Side-chain replacements in a minibinder designed against IQGAP1

The target was a segment of the Ras GTPase-activating-like protein IQGAP1, with the sequence: MCCLFELLGLAAVTRINAAIRMGNSEKTMAEMMNPEAQLPEVYAFAADLYQKELATLQQQSHDGNLTHLELSVAVEMFSSVALINRALDSGDVSTVWKQ

The starting design was an 81-residue minibinder: EGFSEEEEEYIEEIRRLLEEGDEEALIDFVLENDISKIDALRFFAAILERTDDPEERAQYFAFFAIAWPGYTRIFYERLAQ

The site was largely helical, with nonpolar target residues (L57, L69, V73, A74, M77, F78, V81) bordered by polar ones (E53, T56, Q60, E70, E76). The binder faced it with its third and fourth helices. All structures and binding outcomes described here were computed, not measured. Each mutant was built from and compared with the current lead, initially the starting design.

The first mutant was L41→N + R42→H + W68→N. In the third helix, L41 had rested against target L57, E70, V73 and A74, and R42 against target E70. In the fourth, W68 had covered target L57, M77 and F78 and hydrogen-bonded to target E53. In the presence of these replacements, predicted binding appeared greatly diminished. No reliable complex emerged. Exchanging large hydrophobic side chains for asparagine probably left nonpolar surface uncovered, although the individual effects could not be separated.

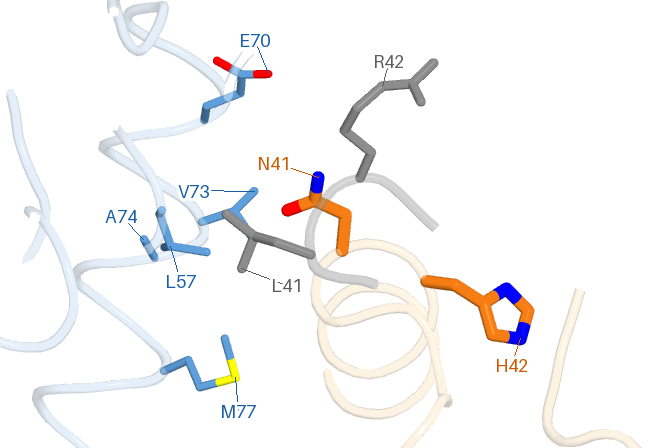
Binder L41→N + R42→H near target L57, E70, V73, A74 and M77, with old side chains in gray, new ones in orange and target residues in blue. Dashes in these pictures mark polar contacts in a single prediction; the text counts only contacts that most of the models share.

R42→M, made alone, changed the arginine beside target E70. As a result, much of the predicted affinity was lost. The binder could not be placed with confidence. Methionine is long and flexible but uncharged, so the arginine may have supplied electrostatic attraction to this acidic edge, even without a modelled salt bridge.

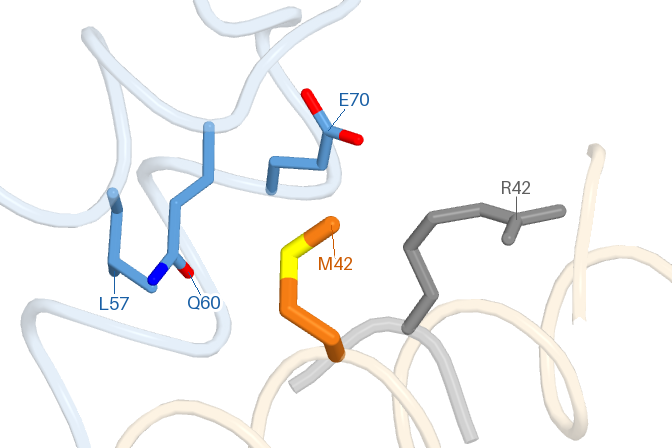
Binder R42→M with target L57, Q60 and E70.

F61→E replaced a fourth-helix ring that lay against target E76 and M77. Computed affinity following this replacement turned out far lower. The binding arrangement was uncertain, but a carboxylate here would be expected to repel target E76 while offering little to the methionine.

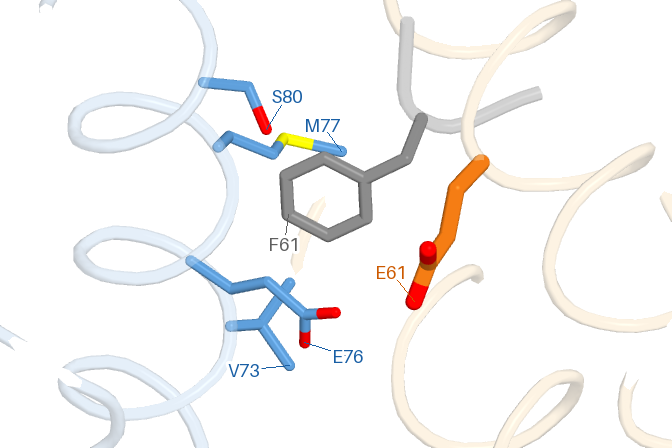
Binder F61→E with target V73, E76, M77 and S80.

L41→K altered only the leucine seated among target L57, E70, V73 and A74. With lysine present, modelled binding appeared much weaker. No dependable pose was obtained. Despite the nearby glutamate, the surroundings were mostly nonpolar, and burying a charge there was probably costly.

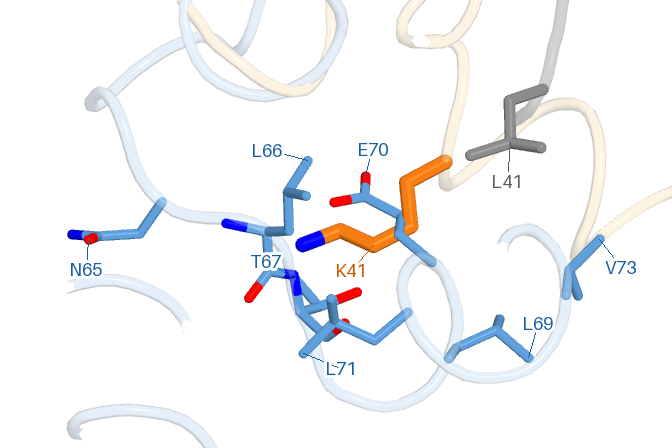
Binder L41→K, laid onto the earlier design's pose, with target L66, L69, E70 and V73 among the residues drawn.

S36→N lay in the loop before the third helix, where serine only grazed target Q60. As a result of the change, some predicted affinity was lost. Asparagine made fuller contact with that glutamine, so the contacts did not explain the decline.

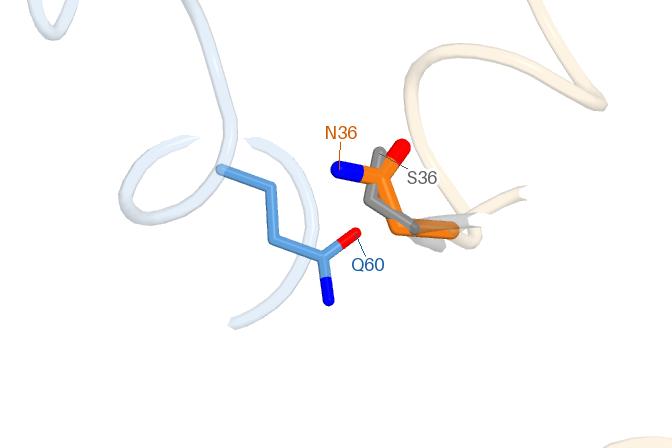
Binder S36→N with target Q60.

R42→K + F61→R + A65→Y changed the neighbor of target E70, the ring against target E76 and M77, and a fourth-helix alanine in slight contact with target M77, S80 and V81. Predicted affinity turned out much lower. The complex was poorly defined. Tyrosine may have been too bulky for the alanine's space, but any of the replacements could have contributed.

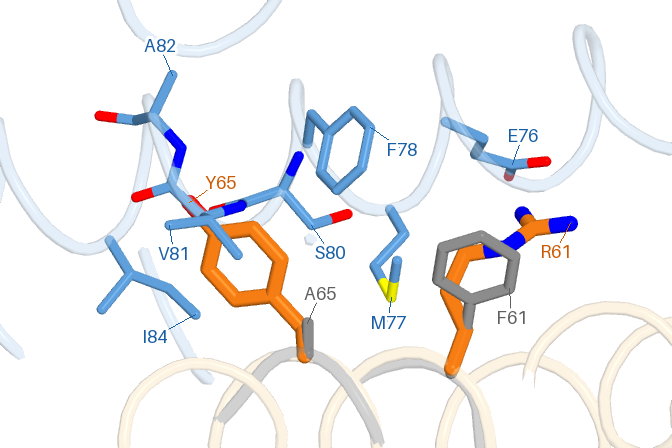
Binder A65→Y + F61→R, laid onto the earlier design's pose, near target E76, M77, S80 and V81.

A65→H + W68→M + Y76→S involved the same alanine, the tryptophan over target L57, M77 and F78, and a fourth-helix tyrosine that touched target K52 and hydrogen-bonded to target T56. In their presence, computed binding appeared sharply diminished. No convincing complex formed. Removing both aromatic side chains plausibly sacrificed surface coverage and hydrogen bonding together, though neither was tested alone.

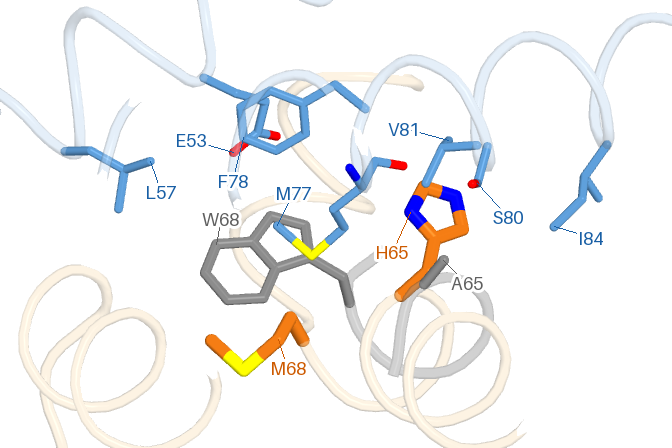
Binder W68→M + A65→H, laid onto the earlier design's pose, near target E53, L57, M77, F78 and V81.

E49→I + F61→D + A65→I combined a third-helix glutamate that brushed target L69 with the positions facing target E76, M77, S80 and V81. The result was a large loss of predicted affinity. The binder's placement was again unreliable. Aspartate repeated the negative charge that had fared poorly at binder position 61, which may have been enough regardless of the isoleucines.

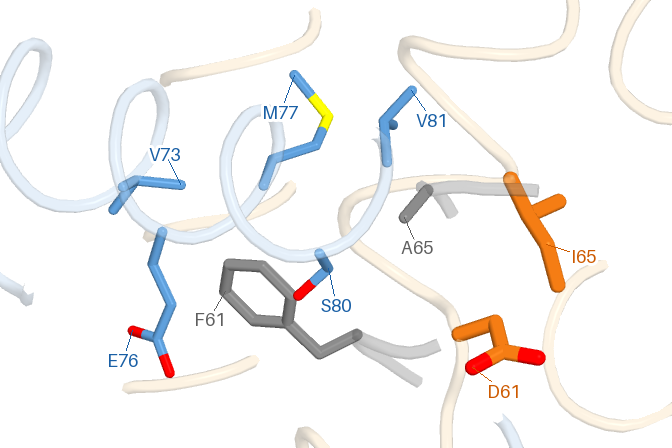
Binder F61→D + A65→I, laid onto the earlier design's pose, with target V73, E76, M77, S80 and V81.

P69→W replaced a fourth-helix proline in marginal contact with target V81. Modelled affinity following this replacement turned out lower. Tryptophan settled against target F78 and V81, so the added contact brought no benefit. The proline may have helped shape the local backbone.

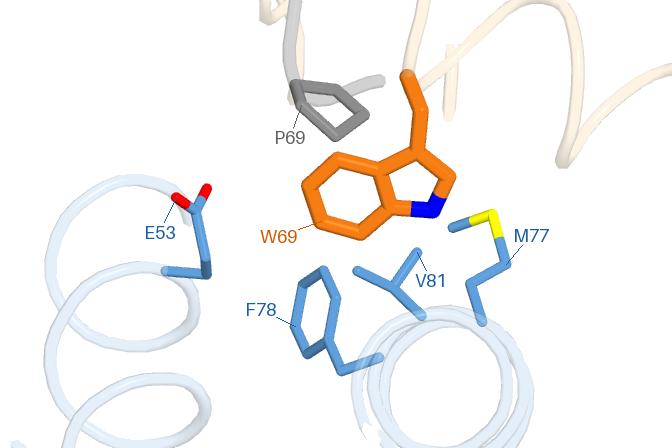
Binder P69→W with target E53, M77, F78 and V81.

F61→K returned to the ring against target E76 and M77. In the presence of lysine, predicted binding appeared greatly enhanced, and this mutant became the current lead. The side chain gave up the methionine contact but lay along target E76 and formed a salt bridge with it. Elsewhere, binder T72 gained a hydrogen bond to target E53. Set beside the glutamate result, this suggested that charge complementarity mattered more here than aromatic contact.

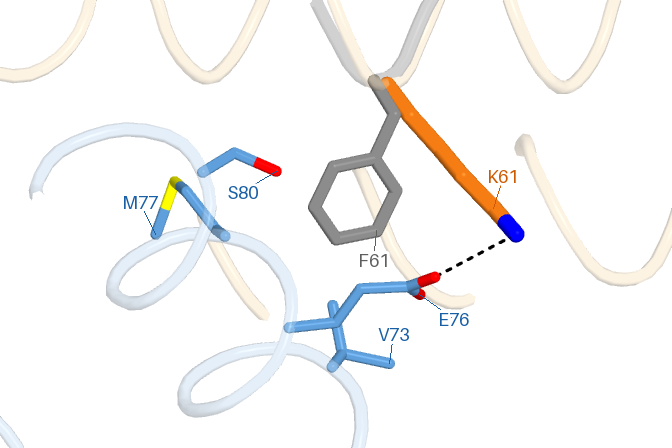
Binder F61→K with target V73, E76, M77 and S80.

K61→R + F64→P + A65→S changed the new partner of target E76, a fourth-helix phenylalanine resting on target M77, and the adjacent alanine. As a result, computed affinity dropped steeply. No trustworthy pose remained. Arginine preserved the charge, whereas proline removed a ring and could have disrupted the helix, making it the likeliest, though unproven, cause.

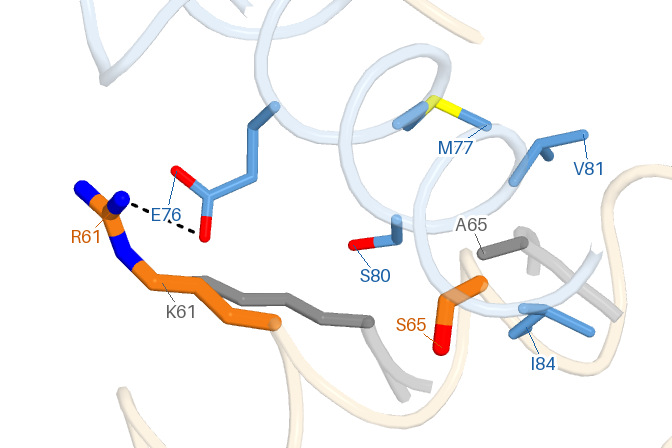
Binder K61→R + A65→S with target E76, M77, S80, V81 and I84.

T72→R replaced the fourth-helix threonine hydrogen-bonded to target E53. Predicted affinity turned out far lower. Arginine found no stable partner on the target, and binder Y76 lost its hydrogen bond to target T56, although binder L41 regained contact with target L57. A long side chain apparently could not use the geometry that suited threonine, even with a complementary charge.

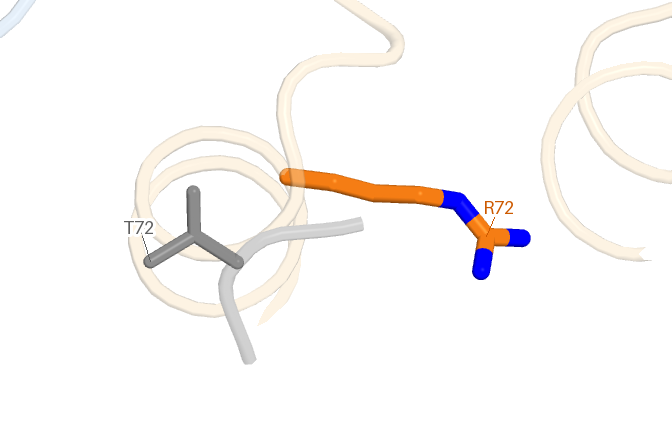
Binder T72→R, with the old binder laid onto the new pose and no target residue close enough to be drawn.

S36→R + E56→L + A62→L combined the loop serine near target Q60 with two fourth-helix residues that had no persistent target contact. In their presence, modelled binding appeared enhanced, and all three were carried forward in the current lead. Binder R36 hydrogen-bonded to the backbone of target Q60, binder L62 lightly touched target I84, V96 and Q99, and binder L56 stayed out of contact. Arginine's reach may have allowed a bond that asparagine had not made, but the gain could not be assigned to one replacement.

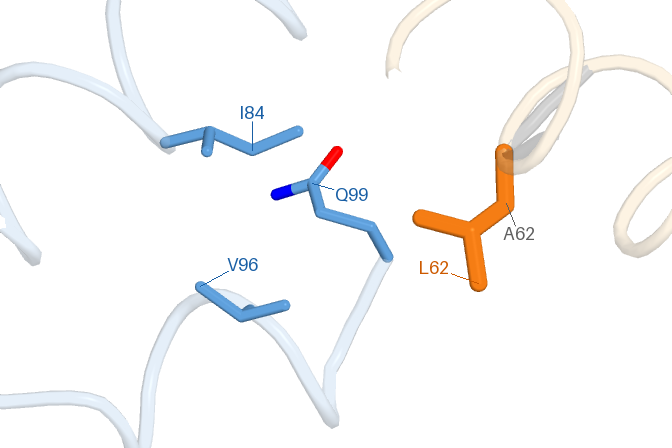
Binder A62→L with target I84, V96 and Q99.

L41→Q changed the leucine that now contacted target E70, V73 and A74. As a result, predicted affinity was largely lost. The complex could not be modelled reliably. Glutamine is neutral and close to leucine in size, so this result, together with lysine's, pointed to a need for hydrophobicity.

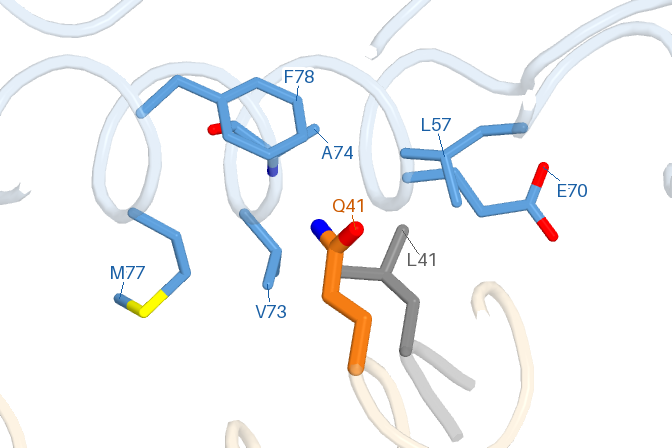
Binder L41→Q with target L57, E70, V73, A74, M77 and F78.

K37→A + R42→K + P69→R came next. K37, in the third helix, had a salt bridge to target E53 and a backbone hydrogen bond with target Q60, R42 by now only skimmed target E70, and P69 rested on target V81. Computed affinity turned out much lower. Alanine kept the backbone bond but not the salt bridge, binder K42 paired with target E70, and binder R69 hydrogen-bonded to target N85. Binder L41 traded target E70 for L57, and binder F44 lost target V73. The new polar contacts may have come at the expense of nonpolar fit, with no single replacement clearly responsible.

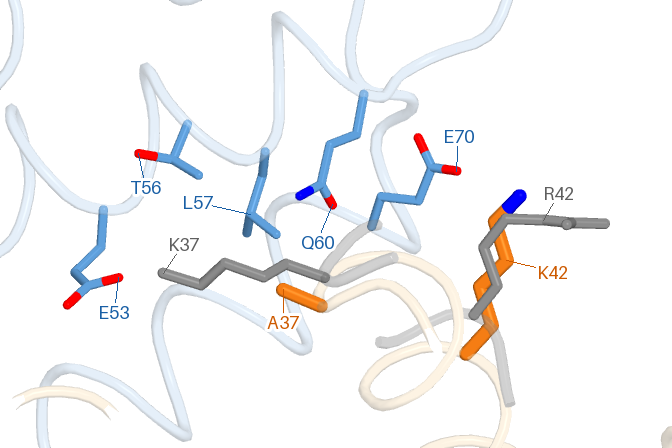
Binder K37→A + R42→K with target E53, T56, L57, Q60 and E70.

R42→T + A45→Y + K61→E altered the arginine near target E70, a third-helix alanine against target L69, and the lysine paired with target E76. In their presence, predicted binding appeared severely diminished. No credible pose was found. Reversing the charge opposite target E76 probably contributed, and tyrosine may also have crowded the leucine.

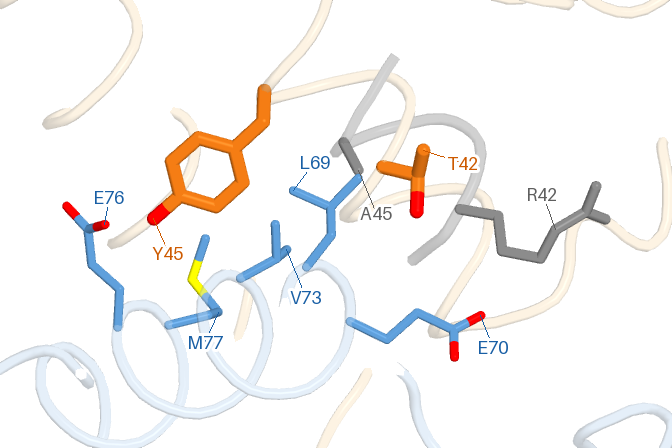
Binder A45→Y + R42→T with target L69, E70, V73, E76 and M77.

F64→L changed only the ring on target M77. The result was a large loss of modelled affinity. Leucine scarcely reached the methionine, and binder F44 lost target V73, although binder L41 picked up target L57. Hydrophobicity alone seemed insufficient, perhaps because methionine associates well with a broad aromatic face.

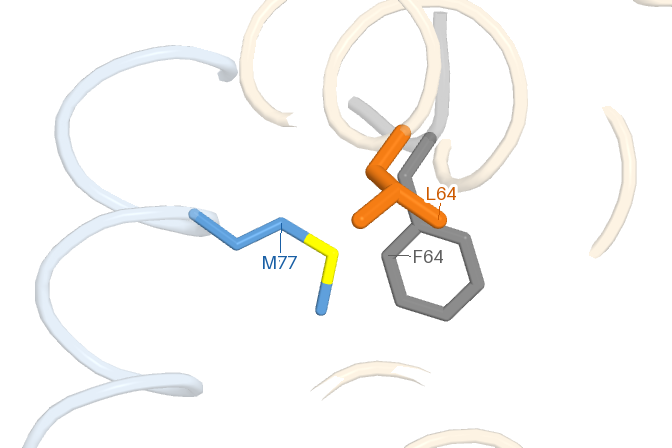
Binder F64→L with target M77.

F44→L made the same exchange in the third helix, where phenylalanine lay against target V73. Predicted affinity following this replacement turned out lower. Leucine kept the valine contact, leaving the decline without a clear explanation, though it may have filled the space less completely.

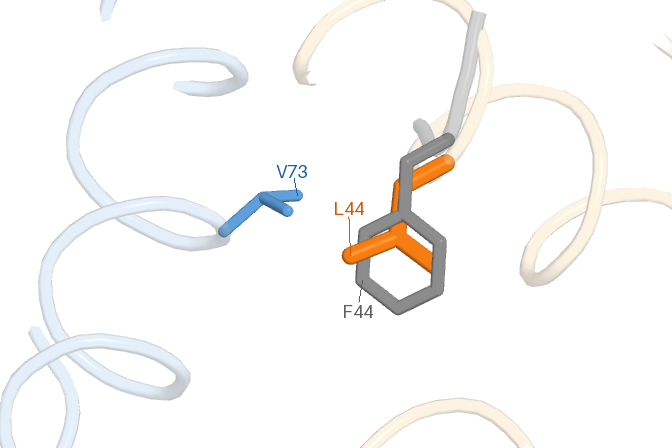
Binder F44→L with target V73.

K37→P replaced the lysine that formed a salt bridge with target E53 and a backbone hydrogen bond with target Q60. In the presence of proline, computed binding appeared enhanced, and this mutant became the current lead. Both bonds disappeared, but proline nestled against target Q60, while binder Y76 lay against target T56 and hydrogen-bonded to target Q60. Proline is often well tolerated at the start of a helix and may have steadied this one. The salt bridge seemed dispensable, so its loss probably did not by itself explain the earlier mutant containing K37→A.

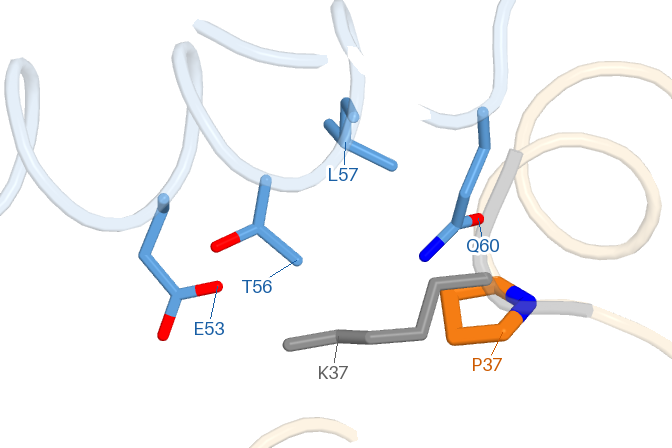
Binder K37→P with target E53, T56, L57 and Q60.

The best design overall carried S36→R + K37→P + E56→L + F61→K + A62→L. It had a confidently modelled interface and was predicted to bind far better than the starting design. Its sequence was: EGFSEEEEEYIEEIRRLLEEGDEEALIDFVLENDIRPIDALRFFAAILERTDDPELRAQYKLFFAIAWPGYTRIFYERLAQ

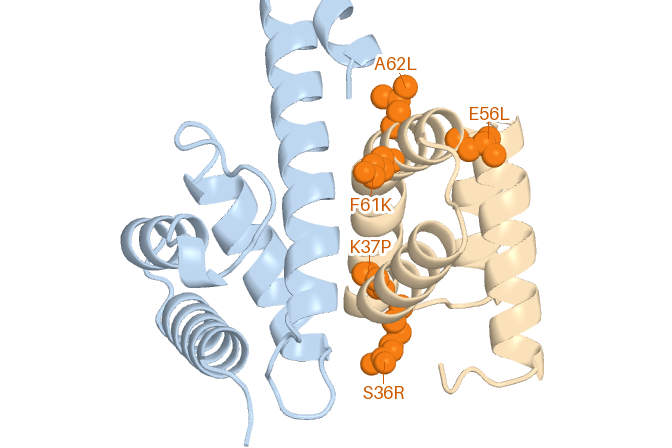
The final complex, with the target in pale blue, the binder in pale orange and side chains that differ from the start as orange spheres.

Overall, the predictions favored a binder that covered the target's nonpolar center with leucine at position 41, against target V73 and A74, and phenylalanines at 44 and 64, against target V73 and M77. Binder I38, A45 and W68 completed this surface, with the tryptophan also bonding to target E53, although none was varied alone. At the polar border, they favored binder K61 opposite target E76 and retention of binder R42 and T72, even though these last two were not among the final design's firm contacts. Around target Q60, the preferred arrangement comprised binder R36, P37 and Y76, with arginine supported only as part of a combined change.

The predictions disfavored polar or charged side chains at binder position 41, acids at 61, leucine in place of either phenylalanine, methionine at 42, asparagine at 36, tryptophan at 69 and arginine at 72. Every mutant that changed binder A65 also fared poorly, but always alongside other replacements. New contacts did not reliably improve predicted binding, and the gains came from changes at the border that left the hydrophobic center in place.